The target is a nucleotidyltransferase domain-containing protein, or possibly one domain of it, and the binder is a 114-residue nanobody. The site is a largely hydrophobic helix face bordered by an acidic loop and a strand.

Target sequence: MSIKESYGRNRAIRRFVKKAKELLSDELIDILIYGSVVRGEAKPESDIDVIVIVNREEFESQMKLASLAFDVLMDTGEYISVQAVKLEDFNRDTIFMRNVREEAIHVV

Starting nanobody: QVQLVESGGGLVQAGGSLRLSCAASGSTFNIKVMGWYRQAPGKQRELVAAIIKDGFIKYADSVKGRFTLSRDNAKNTVYLQMNSLKPEDTAVYYCNVFRRRQYWGQGTQVTVSS

Co-folded model of the target and the binder:
Amino acid sequence: MSIKESYGRNRAIRRFVKKAKELLSDELIDILIYGSVVRGEAKPESDIDVIVIVNREEFESQMKLASLAFDVLMDTGEYISVQAVKLEDFNRDTIFMRNVREEAIHVV
Amino acid sequence: QVQLVESGGGLVQAGGSLRLSCAASGSTFNIKVMGWYRQAPGKQRELVAAIIKDGFIKYADSVKGRFTLSRDNAKNTVYLQMNSLKPEDTAVYYCNVFRRRQYWGQGTQVTVSS
Repeated sequence: MSIKESYGRNRAIRRFVKKAKELLSDELIDILIYGSVVRGEAKPESDIDVIVIVNREEFESQMKLASLAFDVLMDTGEYISVQAVKLEDFNRDTIFMRNVREEAIHVV
Repeated sequence: QVQLVESGGGLVQAGGSLRLSCAASGSTFNIKVMGWYRQAPGKQRELVAAIIKDGFIKYADSVKGRFTLSRDNAKNTVYLQMNSLKPEDTAVYYCNVFRRRQYWGQGTQVTVSS
């Protein structure tokens, strides 16, 4: 992974986080980055995996965040694969959520 | 290393319909975006509709309610159903695929006569 690709990911993450805070306001509980990017295993084509923990409006938040991810992709070339989840769903005992909780970086 | 084959353009009267098709072949693993842009003479290329791999579809405001984008994942193909066409929809329509970078089709002319 090149230094240029690392800078591009950082710019994409910062843009996404800033806009997500503006879009979601009080709905936003947390933003987590997980997956190959945080494990240091990302390849040039790797997605940036993100979970956004929200209060109540999961579907509406997902739609806003997906539109934001599209805008960030077209601006930066980096694809943020985002999933909005409610806190109670994030806290459920599934293999996927355990793995996320173990490795994720909190950015809110 | 992604090849795009577009079809379905042509001449149509205002109020009519056309269906555009774009099939992607070659290195199609992990396509992130498929969609359509258009460019009218003297104007910049603009988004018409695009679908990301998670299923979210973004439409330009000017086509919402008139155009419908759909995807057949088994064929790596997107379709743009264009209804209630207006003369201002006249443009060259380009298929767009994002995998590691953007790939563009040759373009297909859509002409809407009044």

Residues are numbered sequentially along each chain, not by an antibody scheme. At the outset, the nanobody's CDR2 covers the target helix around Phe70, while CDR1 and CDR3 reach the target loop holding Glu45 and Asp47. Every structure and verdict here comes from computation, not from measured affinities. Each variant changes the template, meaning the best nanobody so far, and is compared with it.

Should Phe56→Leu + Phe98→Tyr go into the affinity-maturation round?

No; it is predicted to undermine binding. In CDR2, Leu56 meets the same target residues as the phenylalanine: Met63, Ala66 and Ser67. In CDR3, Tyr98 keeps target Leu73 but trades Gly77 for Tyr79. The nanobody gains contacts with target Gln62 and Met74, yet its Lys53 loses both a salt bridge to Asp47 and contact with Tyr79, which may be the greater cost.

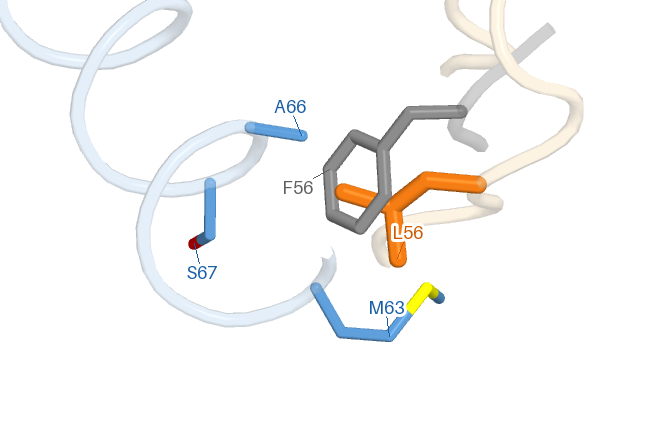
Phe56→Leu beside target Met63, Ala66 and Ser67, with the old side chain gray, the new one orange and target residues blue. Each close-up shows one of several predicted models, with close polar atoms joined by dashes; the text follows the consensus of the predictions, so the two can differ.

Which better describes the Lys58→Arg variant: a stronger predicted binder than the template, or a weaker one?

A stronger one, and it becomes the template. Like lysine, this CDR2 arginine rests against target Phe70 and pairs with Asp71, but it adds hydrogen bonds to the side chain and backbone of Ser67. Its broad guanidinium group probably helps by serving several partners at once. Nanobody Asn30 also gains a hydrogen bond to the target's Glu45 backbone.

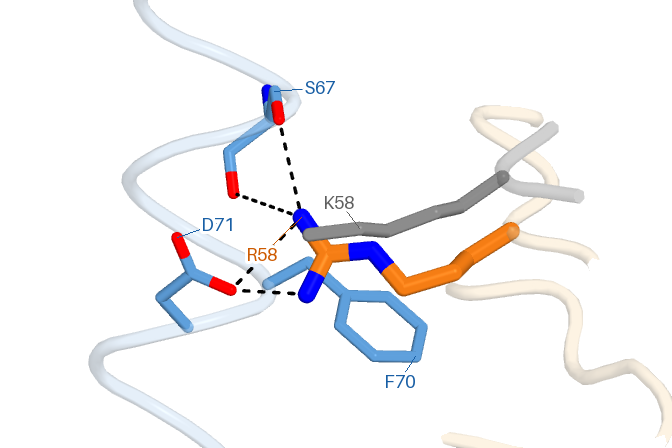
Lys58→Arg with target Ser67, Phe70 and Asp71.

True or false: compared with the template, Lys32→Arg + Phe56→Tyr changes predicted binding very little.

True, and the template stays. In CDR1, Lys32 now lies against target Leu73 and Tyr79. Arginine keeps these contacts and adds a salt bridge to Asp47 and hydrogen bonds to the backbones of Glu45, Ser46 and Gly77. Tyr56 gains target Met63 and a hydrogen bond to Ser67. The contacts do not explain why so many additions bring no gain.

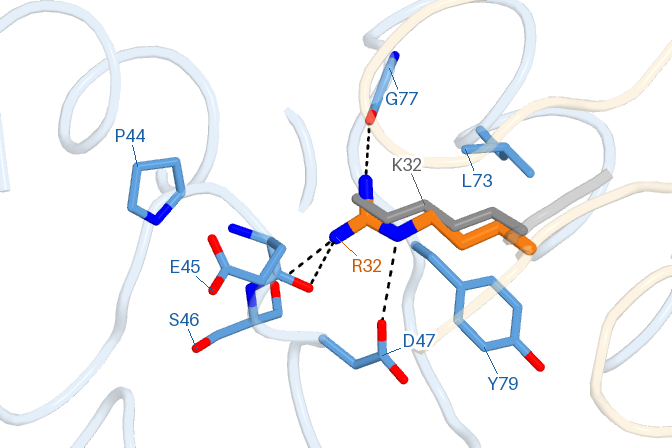
Lys32→Arg among target Glu45, Ser46, Asp47, Leu73, Gly77 and Tyr79.

Should Lys32→Val + Arg58→Met be taken into affinity maturation?

No; it is predicted to undermine binding severely. Val32 still touches target Leu73 and Tyr79, and Met58 lies against Ser67 and Phe70, but the salt bridge to Asp71 and both hydrogen bonds to Ser67 disappear. Removing two positive charges near acidic target residues is a plausible cause, though their shares cannot be separated.

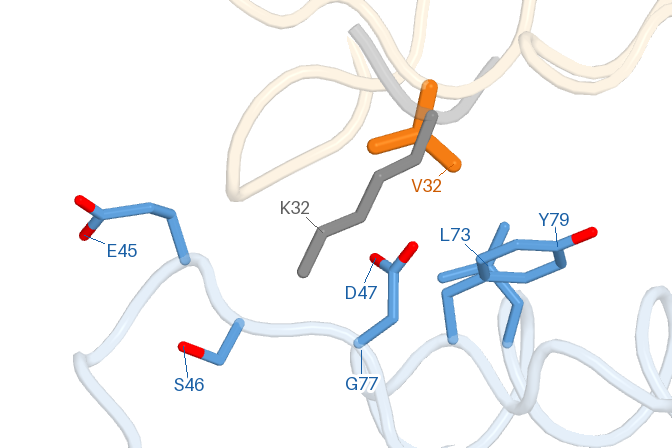
Lys32→Val near target Asp47, Leu73 and Tyr79.

Is the Val33→Ser + Phe56→Tyr variant expected to bind more strongly than the template, or more weakly?

Much more strongly, and both changes are carried forward. Tyr56 keeps the ring's contacts with target Ala66, Ser67 and Phe70, and its hydroxyl allows a hydrogen bond to Ser67. In CDR1, Ser33 only grazes target Leu73, where valine sat firmly. Nanobody Phe29, Lys32 and Ile52 gain contacts with target Glu45, Gly77 and Tyr79, respectively, suggesting that the loops settle differently. Tyr56 brought no gain alongside Arg32, so it cannot simply take the credit.

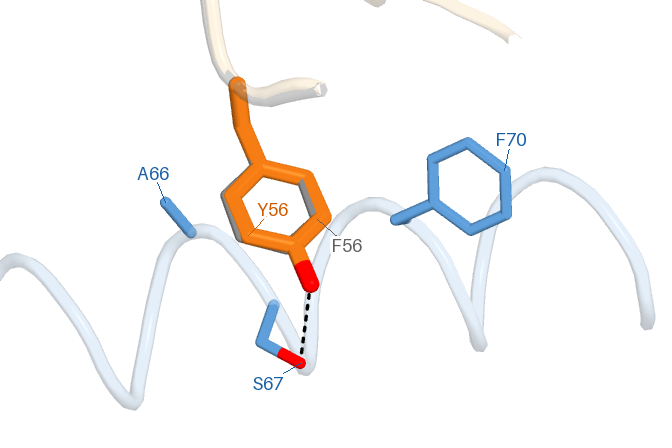
Phe56→Tyr against target Ala66, Ser67 and Phe70.

True or false: Lys32→Asn + Arg58→Tyr leaves modelled binding close to the template's.

False; it deteriorates sharply, and no reliable bound arrangement emerges. In the template, Lys32 touches target Leu73, Gly77 and Tyr79, while Arg58 engages Ser67, Phe70 and Asp71. Both positive charges are again removed, which may matter, but there are no trustworthy new contacts to inspect.

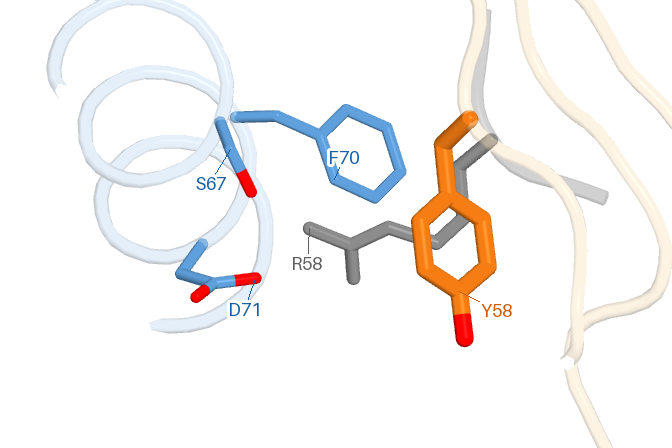
Arg58→Tyr with target Ser67, Phe70 and Asp71.

Should Phe29→Ser go into the affinity-maturation round?

It is optional; predicted binding seems unaffected, and the template is kept. This CDR1 phenylalanine leans on target Glu45, whereas serine makes no lasting contact. A ring against a charged loop residue apparently contributes little.

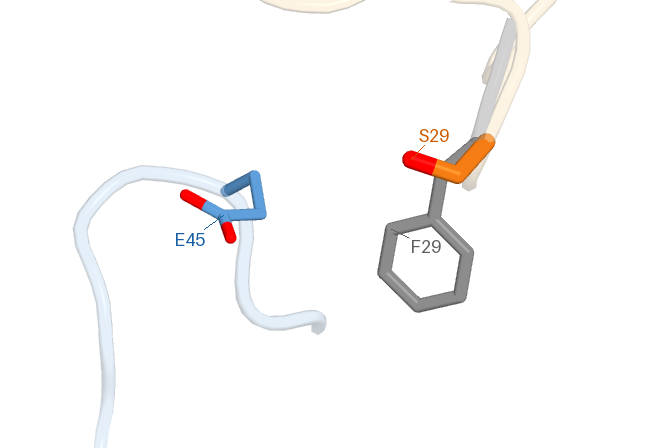
Phe29→Ser near target Glu45.

Which better describes Asn30→Lys + Lys53→Met: a stronger predicted binder than the template, or a weaker one?

A far weaker one. In CDR1, Asn30 hydrogen-bonds to target Asp47 and the Glu45 backbone, and lysine replaces both bonds with a salt bridge to Asp47. In CDR2, Met53 stays against target Tyr79 but cannot form Lys53's salt bridge to Asp47. Supplying the charge from another position does not seem to replace the original network.

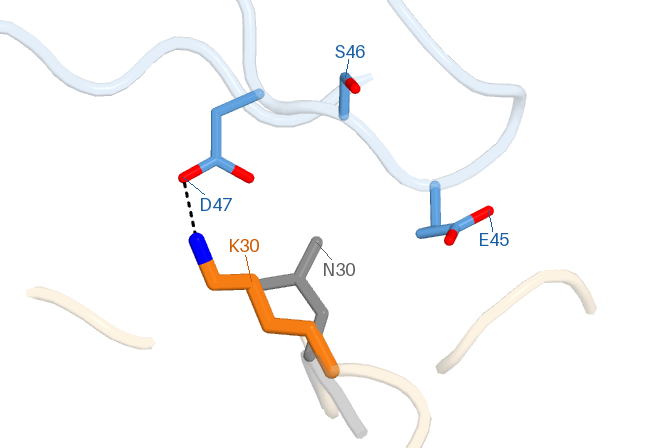
Asn30→Lys beside target Glu45, Ser46 and Asp47.

True or false: compared with the template, Asn30→His + Arg58→Lys makes little difference to predicted binding.

False; it falls steeply. His30 touches target Glu45 but makes neither of asparagine's hydrogen bonds. Lys58 retains target Phe70, Asp71 and the Ser67 side chain, but misses the Ser67 backbone, and nanobody Tyr56 loses its hold on Phe70 and its bond to Ser67. Both charge and precise geometry may count here, consistent with the earlier preference for Arg58.

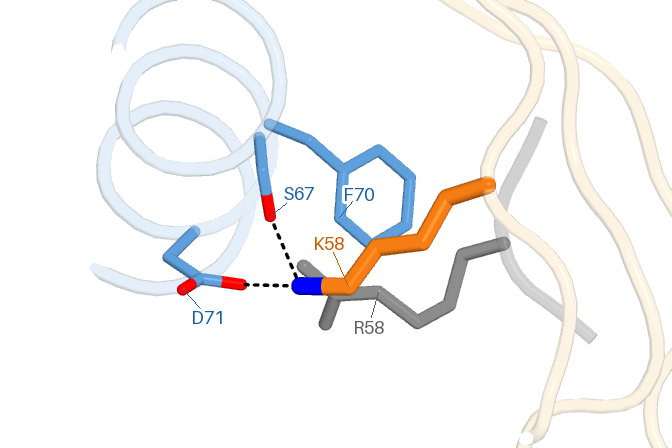
Arg58→Lys with target Ser67, Phe70 and Asp71.

Does Ala50→Ile belong in the affinity-maturation round?

No; it is expected to weaken binding greatly. This CDR2 alanine touches target Phe70, and isoleucine keeps that contact while adding Met74. The contacts alone do not explain the drop, but a bulky, branched side chain may crowd the place where Phe70 sits.

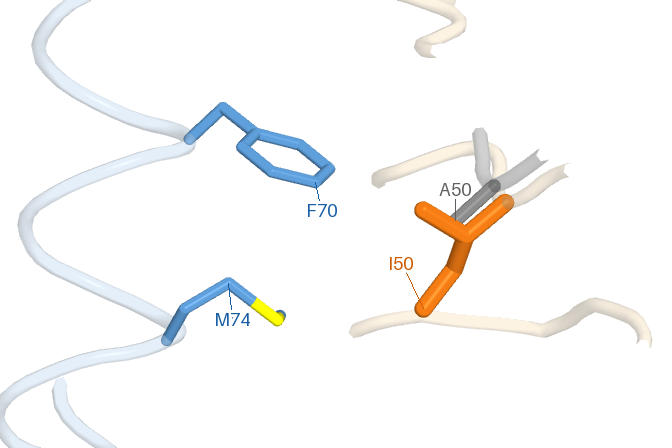
Ala50→Ile against target Phe70 and Met74.

Is Phe29→Val + Phe98→Tyr a stronger or a weaker binder than the template in the models?

Neither; it is predicted to bind equivalently and is not adopted. Val29 gives up target Glu45, as serine did. Tyr98 stays on target Gly77 but leaves Leu73. The extra hydroxyl appears tolerable in this setting, without finding a hydrogen-bond partner on the target.

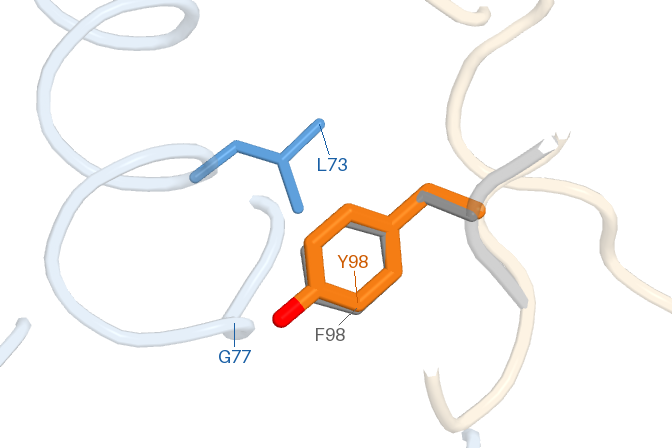
Phe98→Tyr near target Leu73 and Gly77.

True or false: Tyr56→Leu + Phe98→Gln has almost no effect on predicted binding.

False; it deteriorates. Leu56 keeps only target Phe70, losing Ala66 and Ser67, and polar Gln98 merely brushes Leu73 and Gly77, which the phenylalanine covered. Nanobody Arg99 gains a salt bridge to target Glu45, but this apparently cannot offset the loss of the two rings.

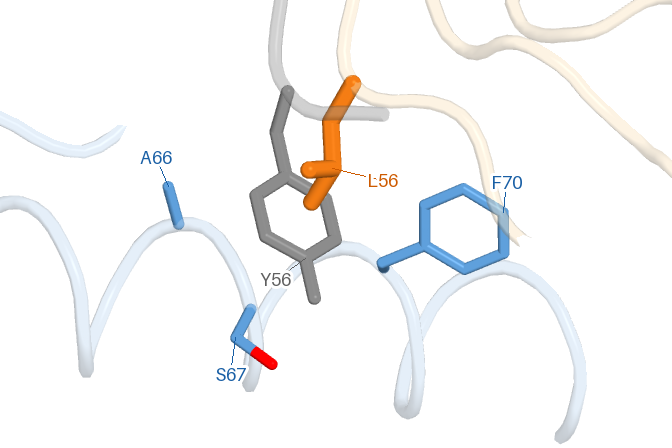
Tyr56→Leu with target Ala66, Ser67 and Phe70.

Should Tyr56→Met + Phe98→Thr go forward to affinity maturation?

No; it seems to undermine modelled binding. Met56 preserves contact with target Ala66, Ser67 and Phe70, though not the hydrogen bond, while the short Thr98 scarcely reaches Leu73 and Gly77. Since packing at 56 largely survives, the missing ring at 98 is a reasonable, unproven suspect.

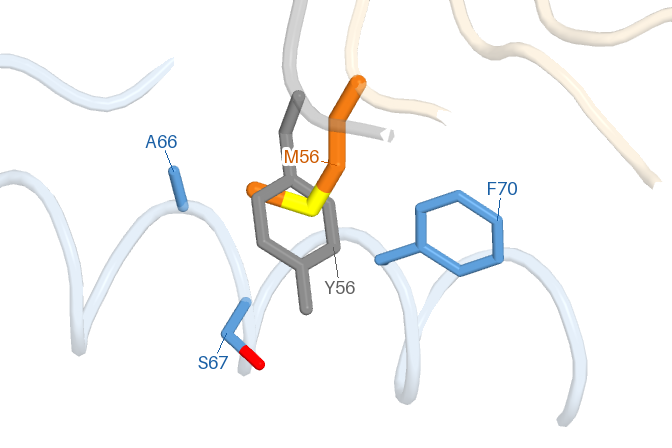
Tyr56→Met with target Ala66, Ser67 and Phe70.

Which better describes Tyr56→Pro + Arg100→Ile: a stronger predicted binder than the template, or a weaker one?

A much weaker one, for which no dependable complex is modelled. The changes remove Tyr56 from the target helix and a CDR3 positive charge from beside target Glu45. Proline could distort the CDR2 backbone and isoleucine is a poor partner for an acidic loop, so either might be responsible.

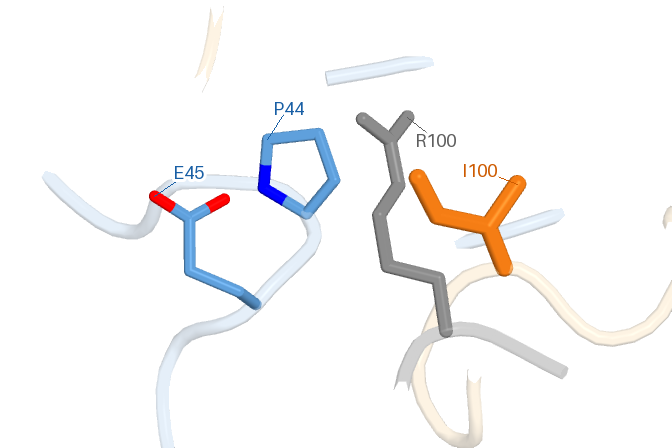
Arg100→Ile near target Pro44 and Glu45.

True or false: compared with the template, Ser33→Leu + Tyr56→Ser changes predicted binding very little.

True, so the template is unchanged. Leu33 makes firm contact with target Leu73, which serine only grazed. Ser56 retains target Phe70 but loses Ala66 and Ser67. Added hydrophobic contact at 33 may balance the loss at 56; in any case, tyrosine is not indispensable there.

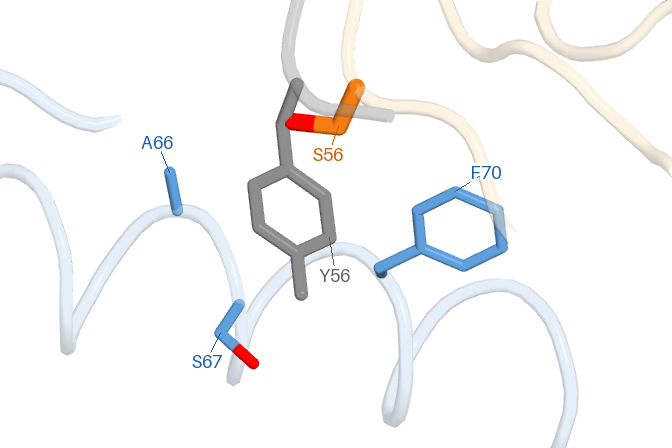
Tyr56→Ser with target Ala66, Ser67 and Phe70.

Should Ser33→Phe + Asp54→Asn go into the affinity-maturation round?

Yes; it is predicted to boost binding and becomes the template. Phe33 spreads across target Phe70, Leu73 and Met74 and reaches Ile3, a hydrophobic patch well suited to a ring. In CDR2, Asn54 keeps aspartate's backbone hydrogen bond to target Tyr79 and adds packing and a hydrogen bond at Ala66, its amide being able to donate to a backbone carbonyl. Nanobody Tyr37, in the framework, and Phe98 pick up target Met1 and Ile3, respectively, while Arg58 loses its bond to the Ser67 backbone. Either change, or both, could account for the gain.

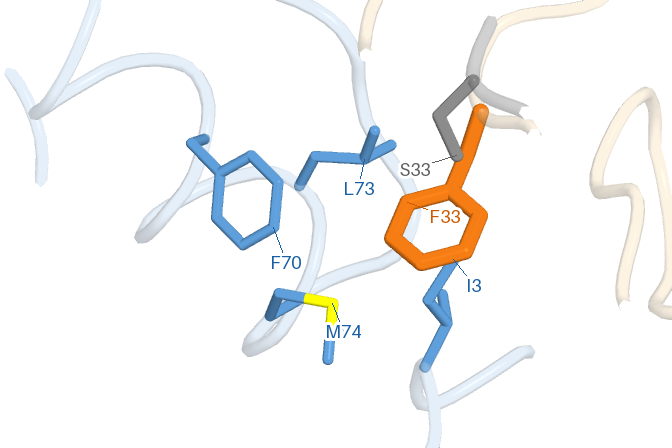
Ser33→Phe among target Ile3, Phe70, Leu73 and Met74.

Is the Gln102→Asp variant expected to be a stronger binder than the template, or a weaker one?

Neither; predicted binding is about equal, and glutamine stays. This CDR3 residue packs against and hydrogen-bonds to target Ile3 and Glu5. Aspartate makes no persistent contact, and nanobody Phe33 and Tyr37 also let go of the target's N-terminus. That segment therefore seems to contribute little.

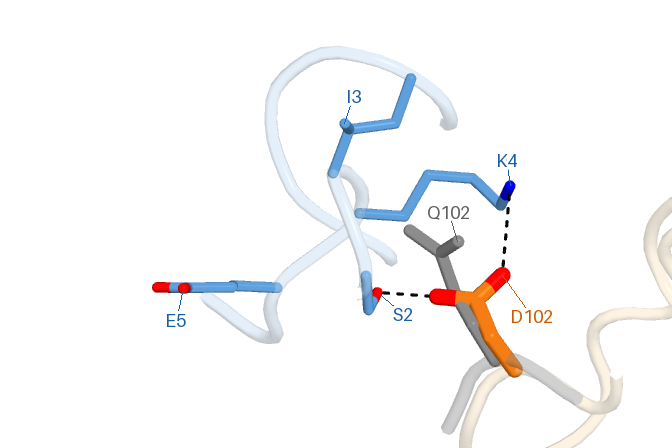
Gln102→Asp beside target Ser2, Ile3, Lys4 and Glu5.

True or false: compared with the template, Lys53→Ile hardly alters predicted binding.

False; it deteriorates greatly. Isoleucine still rests on target Tyr79 but cannot form the salt bridge to Asp47, and nanobody Asn30 loses its hydrogen bond to Asp47 as well. Nanobody Lys32 pairs with that aspartate instead, without rescuing the result. As the Met53 variant suggested, the charge seems to be needed at this particular position.

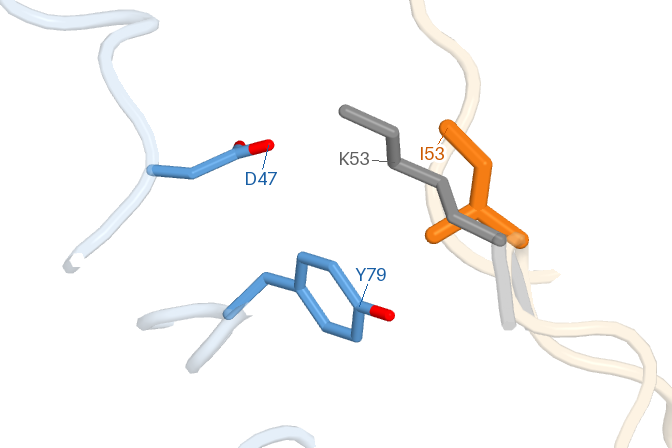
Lys53→Ile with target Asp47 and Tyr79.

The best design overall carries Val33→Phe + Asp54→Asn + Phe56→Tyr + Lys58→Arg relative to the start. It is predicted to bind far better than the starting nanobody, with a confidently modelled interface.

Final nanobody: QVQLVESGGGLVQAGGSLRLSCAASGSTFNIKFMGWYRQAPGKQRELVAAIIKNGYIRYADSVKGRFTLSRDNAKNTVYLQMNSLKPEDTAVYYCNVFRRRQYWGQGTQVTVSS

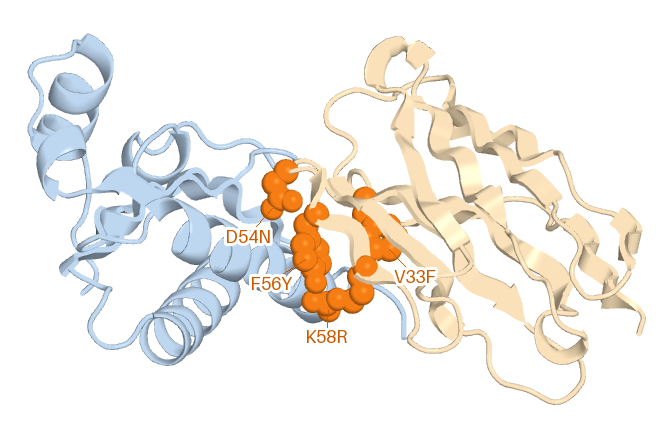
The final complex, with the target pale blue, the nanobody pale orange and side chains that differ from the start as orange spheres.

What does this target want from a binder?

The predictions favor a hydrophobic center flanked by well-placed positive charges. The clearest evidence, from single changes, supports nanobody Lys53 facing target Asp47, Arg58 spanning target Ser67, Phe70 and Asp71, and a small Ala50 against target Phe70.

Paired changes give less certain support to nanobody Phe33 on the target's hydrophobic helix face, an aromatic ring at 98 near target Leu73 and Gly77, and hydrogen-bonding Asn30 at the acidic loop. Nanobody Asn54 and Tyr56 suit target Ala66 and Ser67, although position 56 has some latitude. Nanobody Ile52 packs between the target's helix and Tyr79 but is never varied, while positions 29 and 102 appear forgiving.

The predictions argue against enlarging Ala50 to isoleucine or removing the charge at 53, and more tentatively against neutral residues at 32 and 58, replacing Asn30, or combining Pro56 with Ile100. Extra contacts alone do not ensure stronger predicted binding.